# Tuning a minibinder against a Bradymonadales ferredoxin

The target is a (2Fe-2S) ferredoxin domain-containing protein from Bradymonadales.

Target sequence: MKPVDTSFCLAHLLVCVNERHGSSLPSCANKDAEAIYQRLRDWIEAHGMLSRIWLTRTGCLGWCHVQGTTVAIYPQNIWYRALTLEDCDRLIAEHLEPLLR

Starting binder: GGLSEEEKRQMLIEALKEIAEKNPKSKKAIEEFIEGLKKGEFDDEFIEKSIDKIAKEAGDEQVADLIEIIAHQIIQ

A model of the two together, with the target as the first chain:
Amino acid sequence: MKPVDTSFCLAHLLVCVNERHGSSLPSCANKDAEAIYQRLRDWIEAHGMLSRIWLTRTGCLGWCHVQGTTVAIYPQNIWYRALTLEDCDRLIAEHLEPLLR
Amino acid sequence: GGLSEEEKRQMLIEALKEIAEKNPKSKKAIEEFIEGLKKGEFDDEFIEKSIDKIAKEAGDEQVADLIEIIAHQIIQ
Repeated sequence: MKPVDTSFCLAHLLVCVNERHGSSLPSCANKDAEAIYQRLRDWIEAHGMLSRIWLTRTGCLGWCHVQGTTVAIYPQNIWYRALTLEDCDRLIAEHLEPLLR
Repeated sequence: GGLSEEEKRQMLIEALKEIAEKNPKSKKAIEEFIEGLKKGEFDDEFIEKSIDKIAKEAGDEQVADLIEIIAHQIIQ
């Protein structure tokens, strides 16, 4: 196994896009999960931060919720369950905008 | 929205400049990668070969791995 250097990364956002864990309703969480991913990616791209703010689609992160998806942020170790598309602006303002210096 | 290929290529160039400054051992191989990008090279084969040069010719596998992850974030 080989260690990797992550010091270039200011934040790595892990976005659950797993259908089984996101909803007991037909496909609503699935649409929201991918839309949440894309909203975050669009913001990171628009601010030229793709080299510093990394974004990954994941399977189950262990915090399933019917109302929204799971997002984790490393190395900060910040976790949200039940994150909705409307929550993205708050996540961006609290955790991503401060990284723009 | 989404970035154009030109914008992604320029973003990769800027990241590589910063990495080169911090990694003297790999600087020359990274600058060769940058020069290819400035000429318009951005296909997967070019990128893979350039990262391979950093790993093998400069002997800097950790920097090569870092550049690979960054390129993946930009291109996907």

All structures and effects on binding here are computed predictions, not measurements.

## 1. L3F/I70T

Binder L3 rests against target E45, while binder I70 contacts target F8, S51 and W54. Swapped into the starting design, our first incumbent, these changes severely impair predicted binding. The mutant cannot be placed reliably. Threonine may be too small and polar for that aromatic patch, though L3F could also contribute.

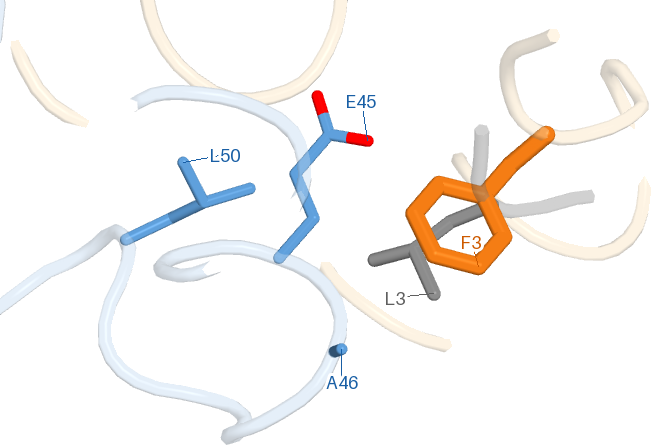
L3F near target E45, A46 and L50, with the old side chain gray, the new one orange and target residues blue. Dashes in these pictures mark polar contacts in a single prediction; only those that persist from model to model count as bonds in the text.

## 2. G2P/L66H

Binder G2 only grazes target E45, and binder L66 lies against target F8 and W54. Against the incumbent, the mutant is at a large predicted disadvantage. Its position is uncertain, but a polar histidine plausibly suits those rings less well than leucine.

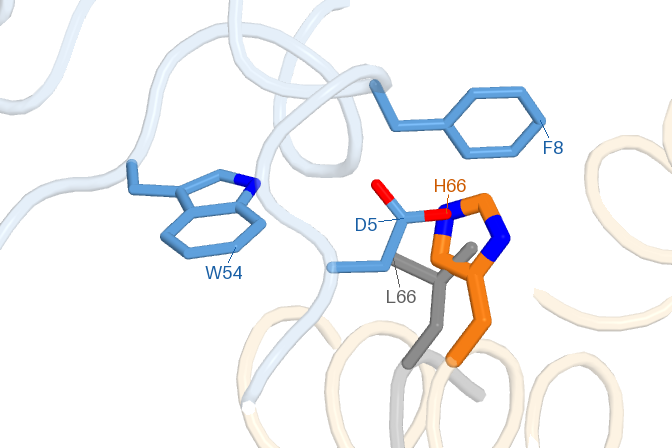
L66H beside target D5, F8 and W54.

## 3. L3A/E18D/L66F/I69L

Binder L3 meets target E45, and binder E18 touches target F8 and forms a salt bridge with target R52. Binder L66 contacts target F8 and W54, the latter shared with binder I69. Taking on all four changes would bring a heavy predicted loss of binding. No dependable arrangement emerges. Both changes near W54 stay hydrophobic, so shape may matter too.

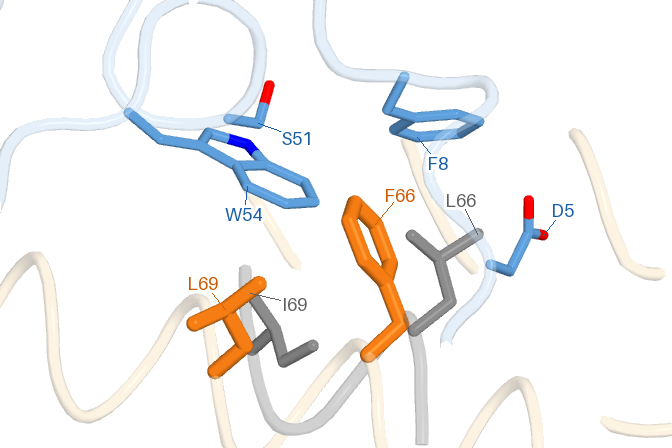
L66F/I69L with target D5, F8, S51 and W54.

## 4. A15E/I69T

Binder A15 sits against target F8, and binder I69 against target W54. This mutant's affinity is estimated to be far below the incumbent's. Its docking is unresolved, but both changes put polar groups against aromatic rings, which probably sacrifices hydrophobic contact.

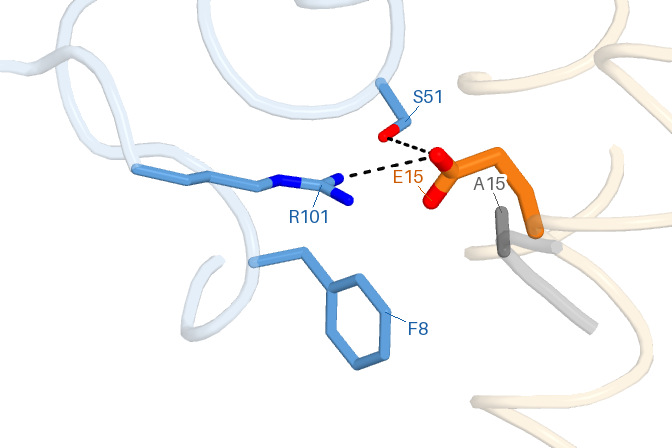
A15E near target F8, S51 and R101.

## 5. E18Q/Q73A

Binder E18 contacts target F8 and R52. Binder Q73 leans on target W54 and hydrogen-bonds to the target's L55 backbone, while its own backbone bonds to target R41. With these changes, the modelled grip loosens sharply. The placement is unreliable, but alanine cannot reproduce glutamine's side-chain hydrogen bond, a likely cost.

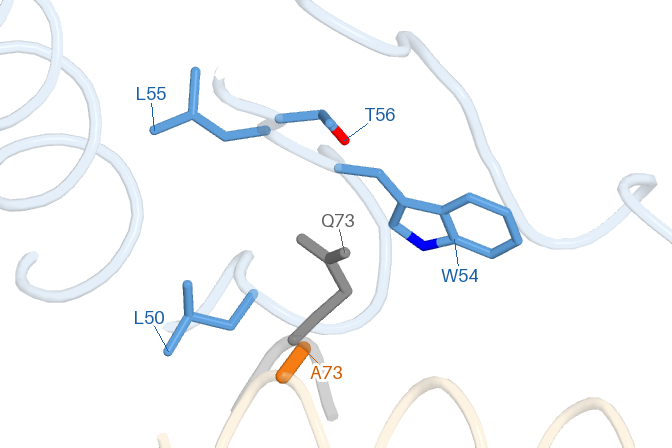
Q73A beside target L50, W54, L55 and T56.

## 6. E61F/L66Y

Binder E61 forms a salt bridge with target K2, and binder L66 touches target F8 and W54. Introducing the two aromatics badly impairs predicted binding. There is no trustworthy complex to inspect. Phenylalanine cannot keep the salt bridge, and tyrosine may crowd leucine's space.

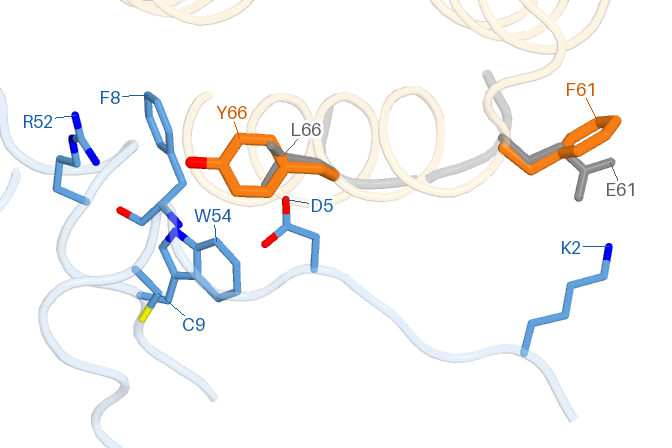
E61F/L66Y laid onto the earlier design's pose, near target K2, D5, F8 and W54.

## 7. L3E/Q73L/I74E/Q76V

Binder L3 touches target E45, binder Q73 meets target W54 and L55, and binder I74 contacts target L50. Binder Q76 hydrogen-bonds to target Y37 and the L55 backbone, and the last three all bond to target R41 through their backbones. In predicted binding, the advantage goes to the incumbent. The mutant's placement is unclear. Possible costs include lost amide hydrogen bonds and new negative charges beside target E45 and L50.

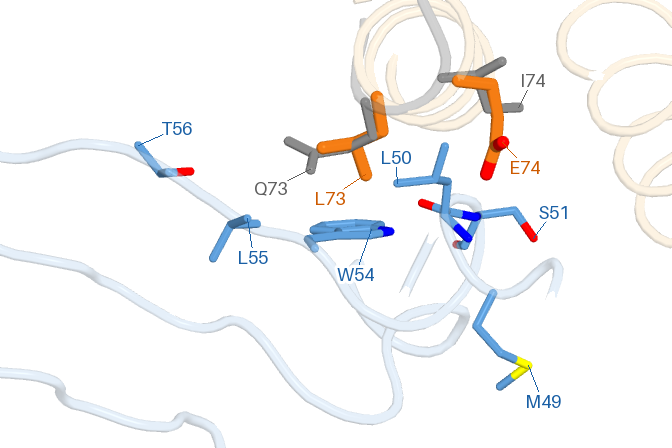
Q73L/I74E laid onto the earlier design's pose, near target L50, W54 and L55.

## 8. E18M/I69M

Binder E18 touches target F8 and pairs with target R52, while binder I69 contacts target W54. Were the binder to take on both methionines, the predicted result would be improved binding. This becomes the incumbent.

Binder M18 and M69 keep the respective ring contacts. The salt bridge goes, but so does an unfavorable approach of binder K22 to target R52. Flexible methionine may fit these rings especially well, although neither change is tested alone.

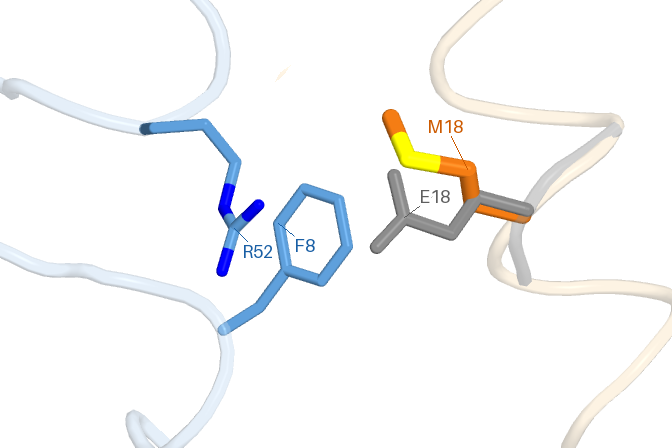
E18M beside target F8 and R52.

## 9. L3N/I75W

Binder L3 contacts target E45, and binder I75 just brushes target R41. The mutant's affinity is estimated to be higher than the incumbent's, so both changes carry forward.

Binder N3 still meets target E45, and binder W75 makes no consistent contact. Binder A15 regains contact with target F8, while binder G2 loses a backbone hydrogen bond to target E45. These contacts don't clearly explain the gain.

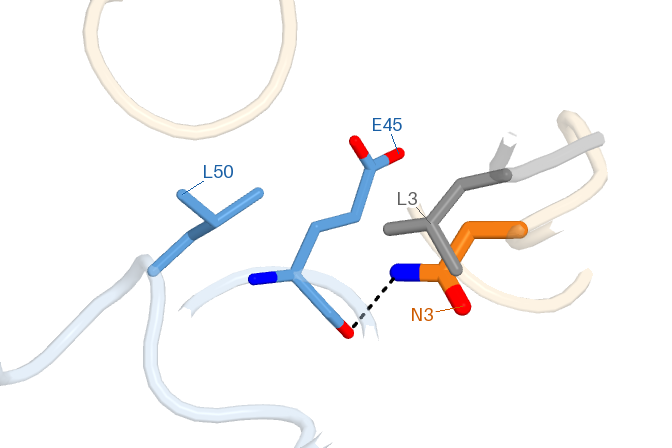
L3N near target E45 and L50.

## 10. M18L/E61R/L66R/I70M

Binder M18, L66 and I70 surround target F8, with L66 also reaching target W54 and I70 target S51. Binder E61 pairs with target K2. After these four changes, the predicted grip is much looser. No convincing complex forms in the model. The arginines are natural suspects, one facing a lysine and the other entering the aromatic patch.

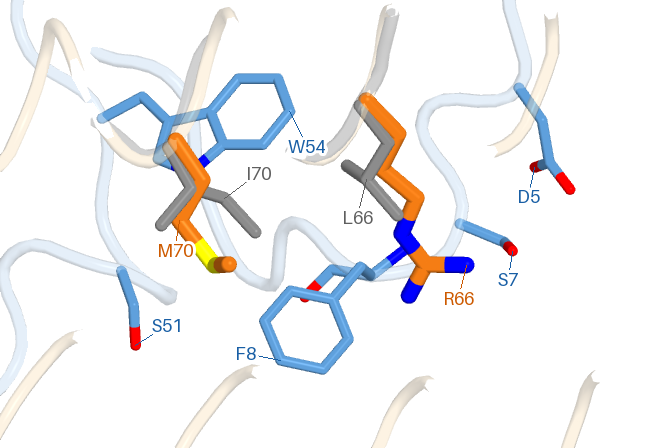
L66R/I70M laid onto the earlier design's pose, near target F8, S51 and W54.

## 11. A15S/Q73E

Binder A15 touches target F8, and binder Q73 engages target R41, W54 and L55. Swapped into the incumbent, the pair greatly impairs predicted binding.

The binder shifts, and its S15 and I70 lose target F8. Binder E73 gains a salt bridge with target R41 but gives up W54 and L55. Glutamate lacks glutamine's hydrogen-bond donor, and the new charge pair apparently cannot compensate.

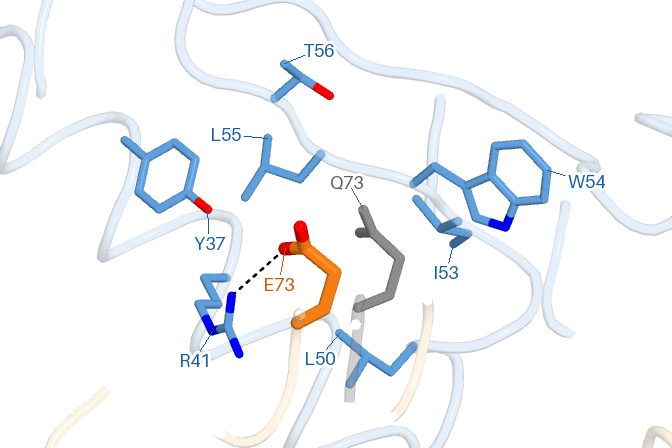
Q73E among target R41, W54 and L55.

## 12. G2S/N3L/M11Q/W75K

Binder G2 and W75 have no consistent target contacts. Binder N3 touches target E45, and binder M11 lies against target G48 and L50. Compared with the incumbent, the mutant has the predicted advantage and takes over.

Binder Q11 keeps methionine's contacts and adds hydrogen bonds to the target backbone at E45 and L50. Binder S2 grazes target E45, the restored L3 rests on it, K75 stays free, and A15 loses target F8. The added bonds are the likeliest explanation, though M11Q is not isolated.

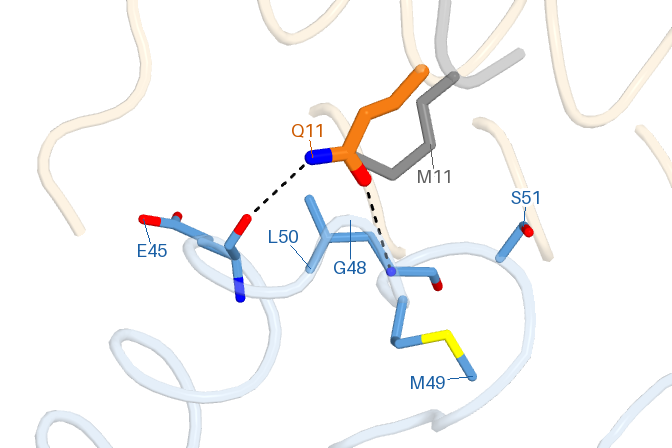
M11Q beside target E45, G48 and L50.

## 13. Q11R/E61D

Binder Q11 bonds to the target backbone at E45 and L50, and binder E61 pairs with target K2. Adopting these changes would mean a predicted loss of binding.

Binder D61 keeps the salt bridge. Binder R11 retains the E45 bond but loses target G48 and L50, and binder Q62 loses its bond to the target's P3 backbone. Arginine may be too long to nestle where glutamine does.

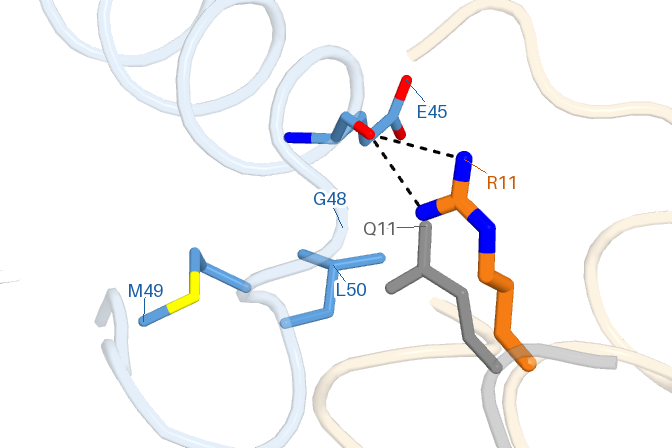
Q11R near target E45, G48 and L50.

## 14. G1N/M69F

The backbone of binder G1 hydrogen-bonds to target D42, and binder M69 touches target W54. The estimated affinity of this mutant is far lower than the incumbent's.

Binder N1 only skims target D42 and E45. Binder F69 still contacts target W54, but binder Q11 loses target L50. Either a rigid ring or an altered terminus might disturb the seating.

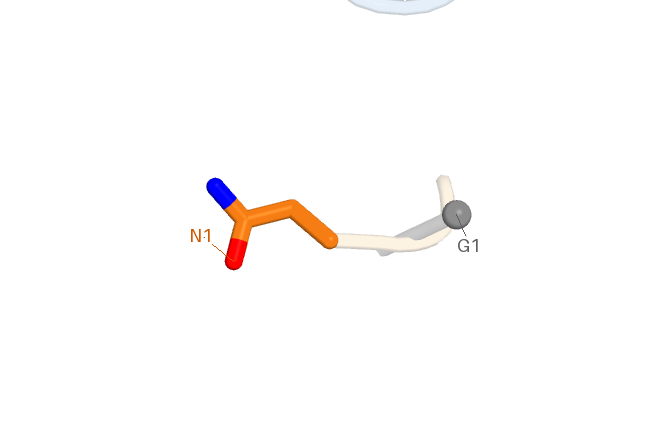
G1N with the old binder laid onto the new pose and no target residue close enough to draw.

## 15. I70F/Q73N

Binder I70 contacts target F8 and S51, while binder Q73 engages target R41, W54 and L55. These changes leave the predicted grip far weaker.

Binder F70 trades target F8 for W54. Binder N73 bonds to target R41 but loses W54 and L55, probably because it is too short. Binder Q11 also loses target L50, and new contacts elsewhere, including binder K22 with target F8, evidently don't make up the difference.

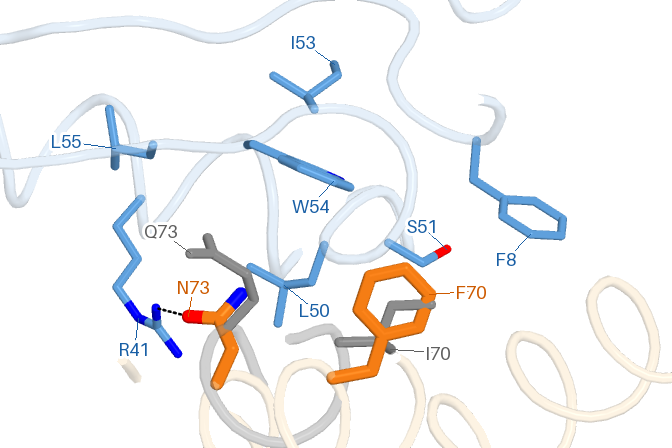
I70F/Q73N among target F8, R41, S51, W54 and L55.

## 16. Q62F/Q76Y

Binder Q62 hydrogen-bonds to the target's P3 backbone, and binder Q76 now only brushes target R41 and R57. Placed in the incumbent, these changes strongly impair predicted binding.

Binder F62 lies against target P3 and V4 without the hydrogen bond, and binder Y76 merely grazes target R41. Binder Q11 again loses target L50. Added hydrophobic contact seems a poor exchange for those bonds.

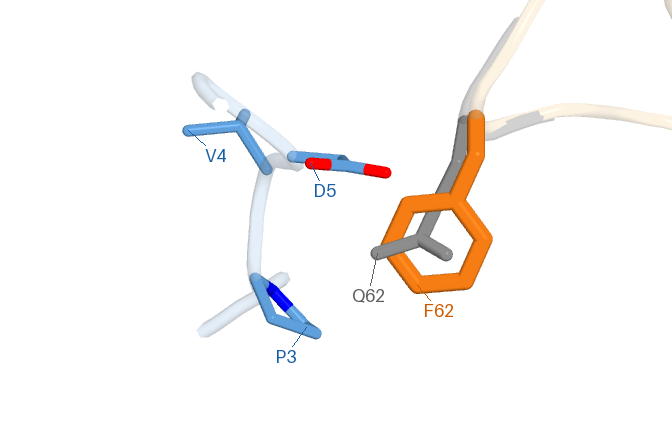
Q62F beside target P3, V4 and D5.

## What the predictions favor

Mutant 12 is the best design, with a confidently modelled interface and far better predicted binding than the start. Its net changes are G2S/M11Q/E18M/I69M/I75K.

Final binder: GSLSEEEKRQQLIEALKMIAEKNPKSKKAIEEFIEGLKKGEFDDEFIEKSIDKIAKEAGDEQVADLIEMIAHQIKQ

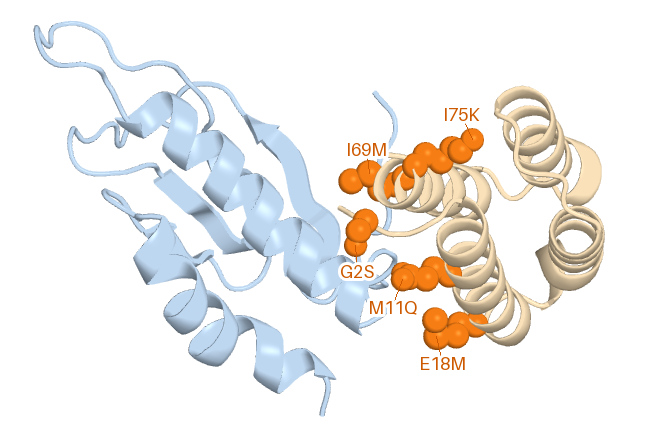
The final complex, with the target pale blue, the binder pale orange and side chains that differ from the start as orange spheres.

Since changes always come in groups, preferences at single positions are inferences. The predictions favor nonaromatic hydrophobic side chains around target F8 and W54: binder M18, I19, L66, M69 and I70, with I74 against target L50. Around that patch, they favor glutamines that reach the target backbone: binder Q11 to E45 and L50, Q62 to P3, and Q73 to L55. Binder E61 complements target K2, and binder G1 bonds to target D42. Binder position 75 accepts very different side chains.

The predictions argue against polar or aromatic replacements at binder 66, 69 and 70, and against replacing Q73. Above all, they discourage trading the backbone hydrogen bonds for extra bulk or a new salt bridge.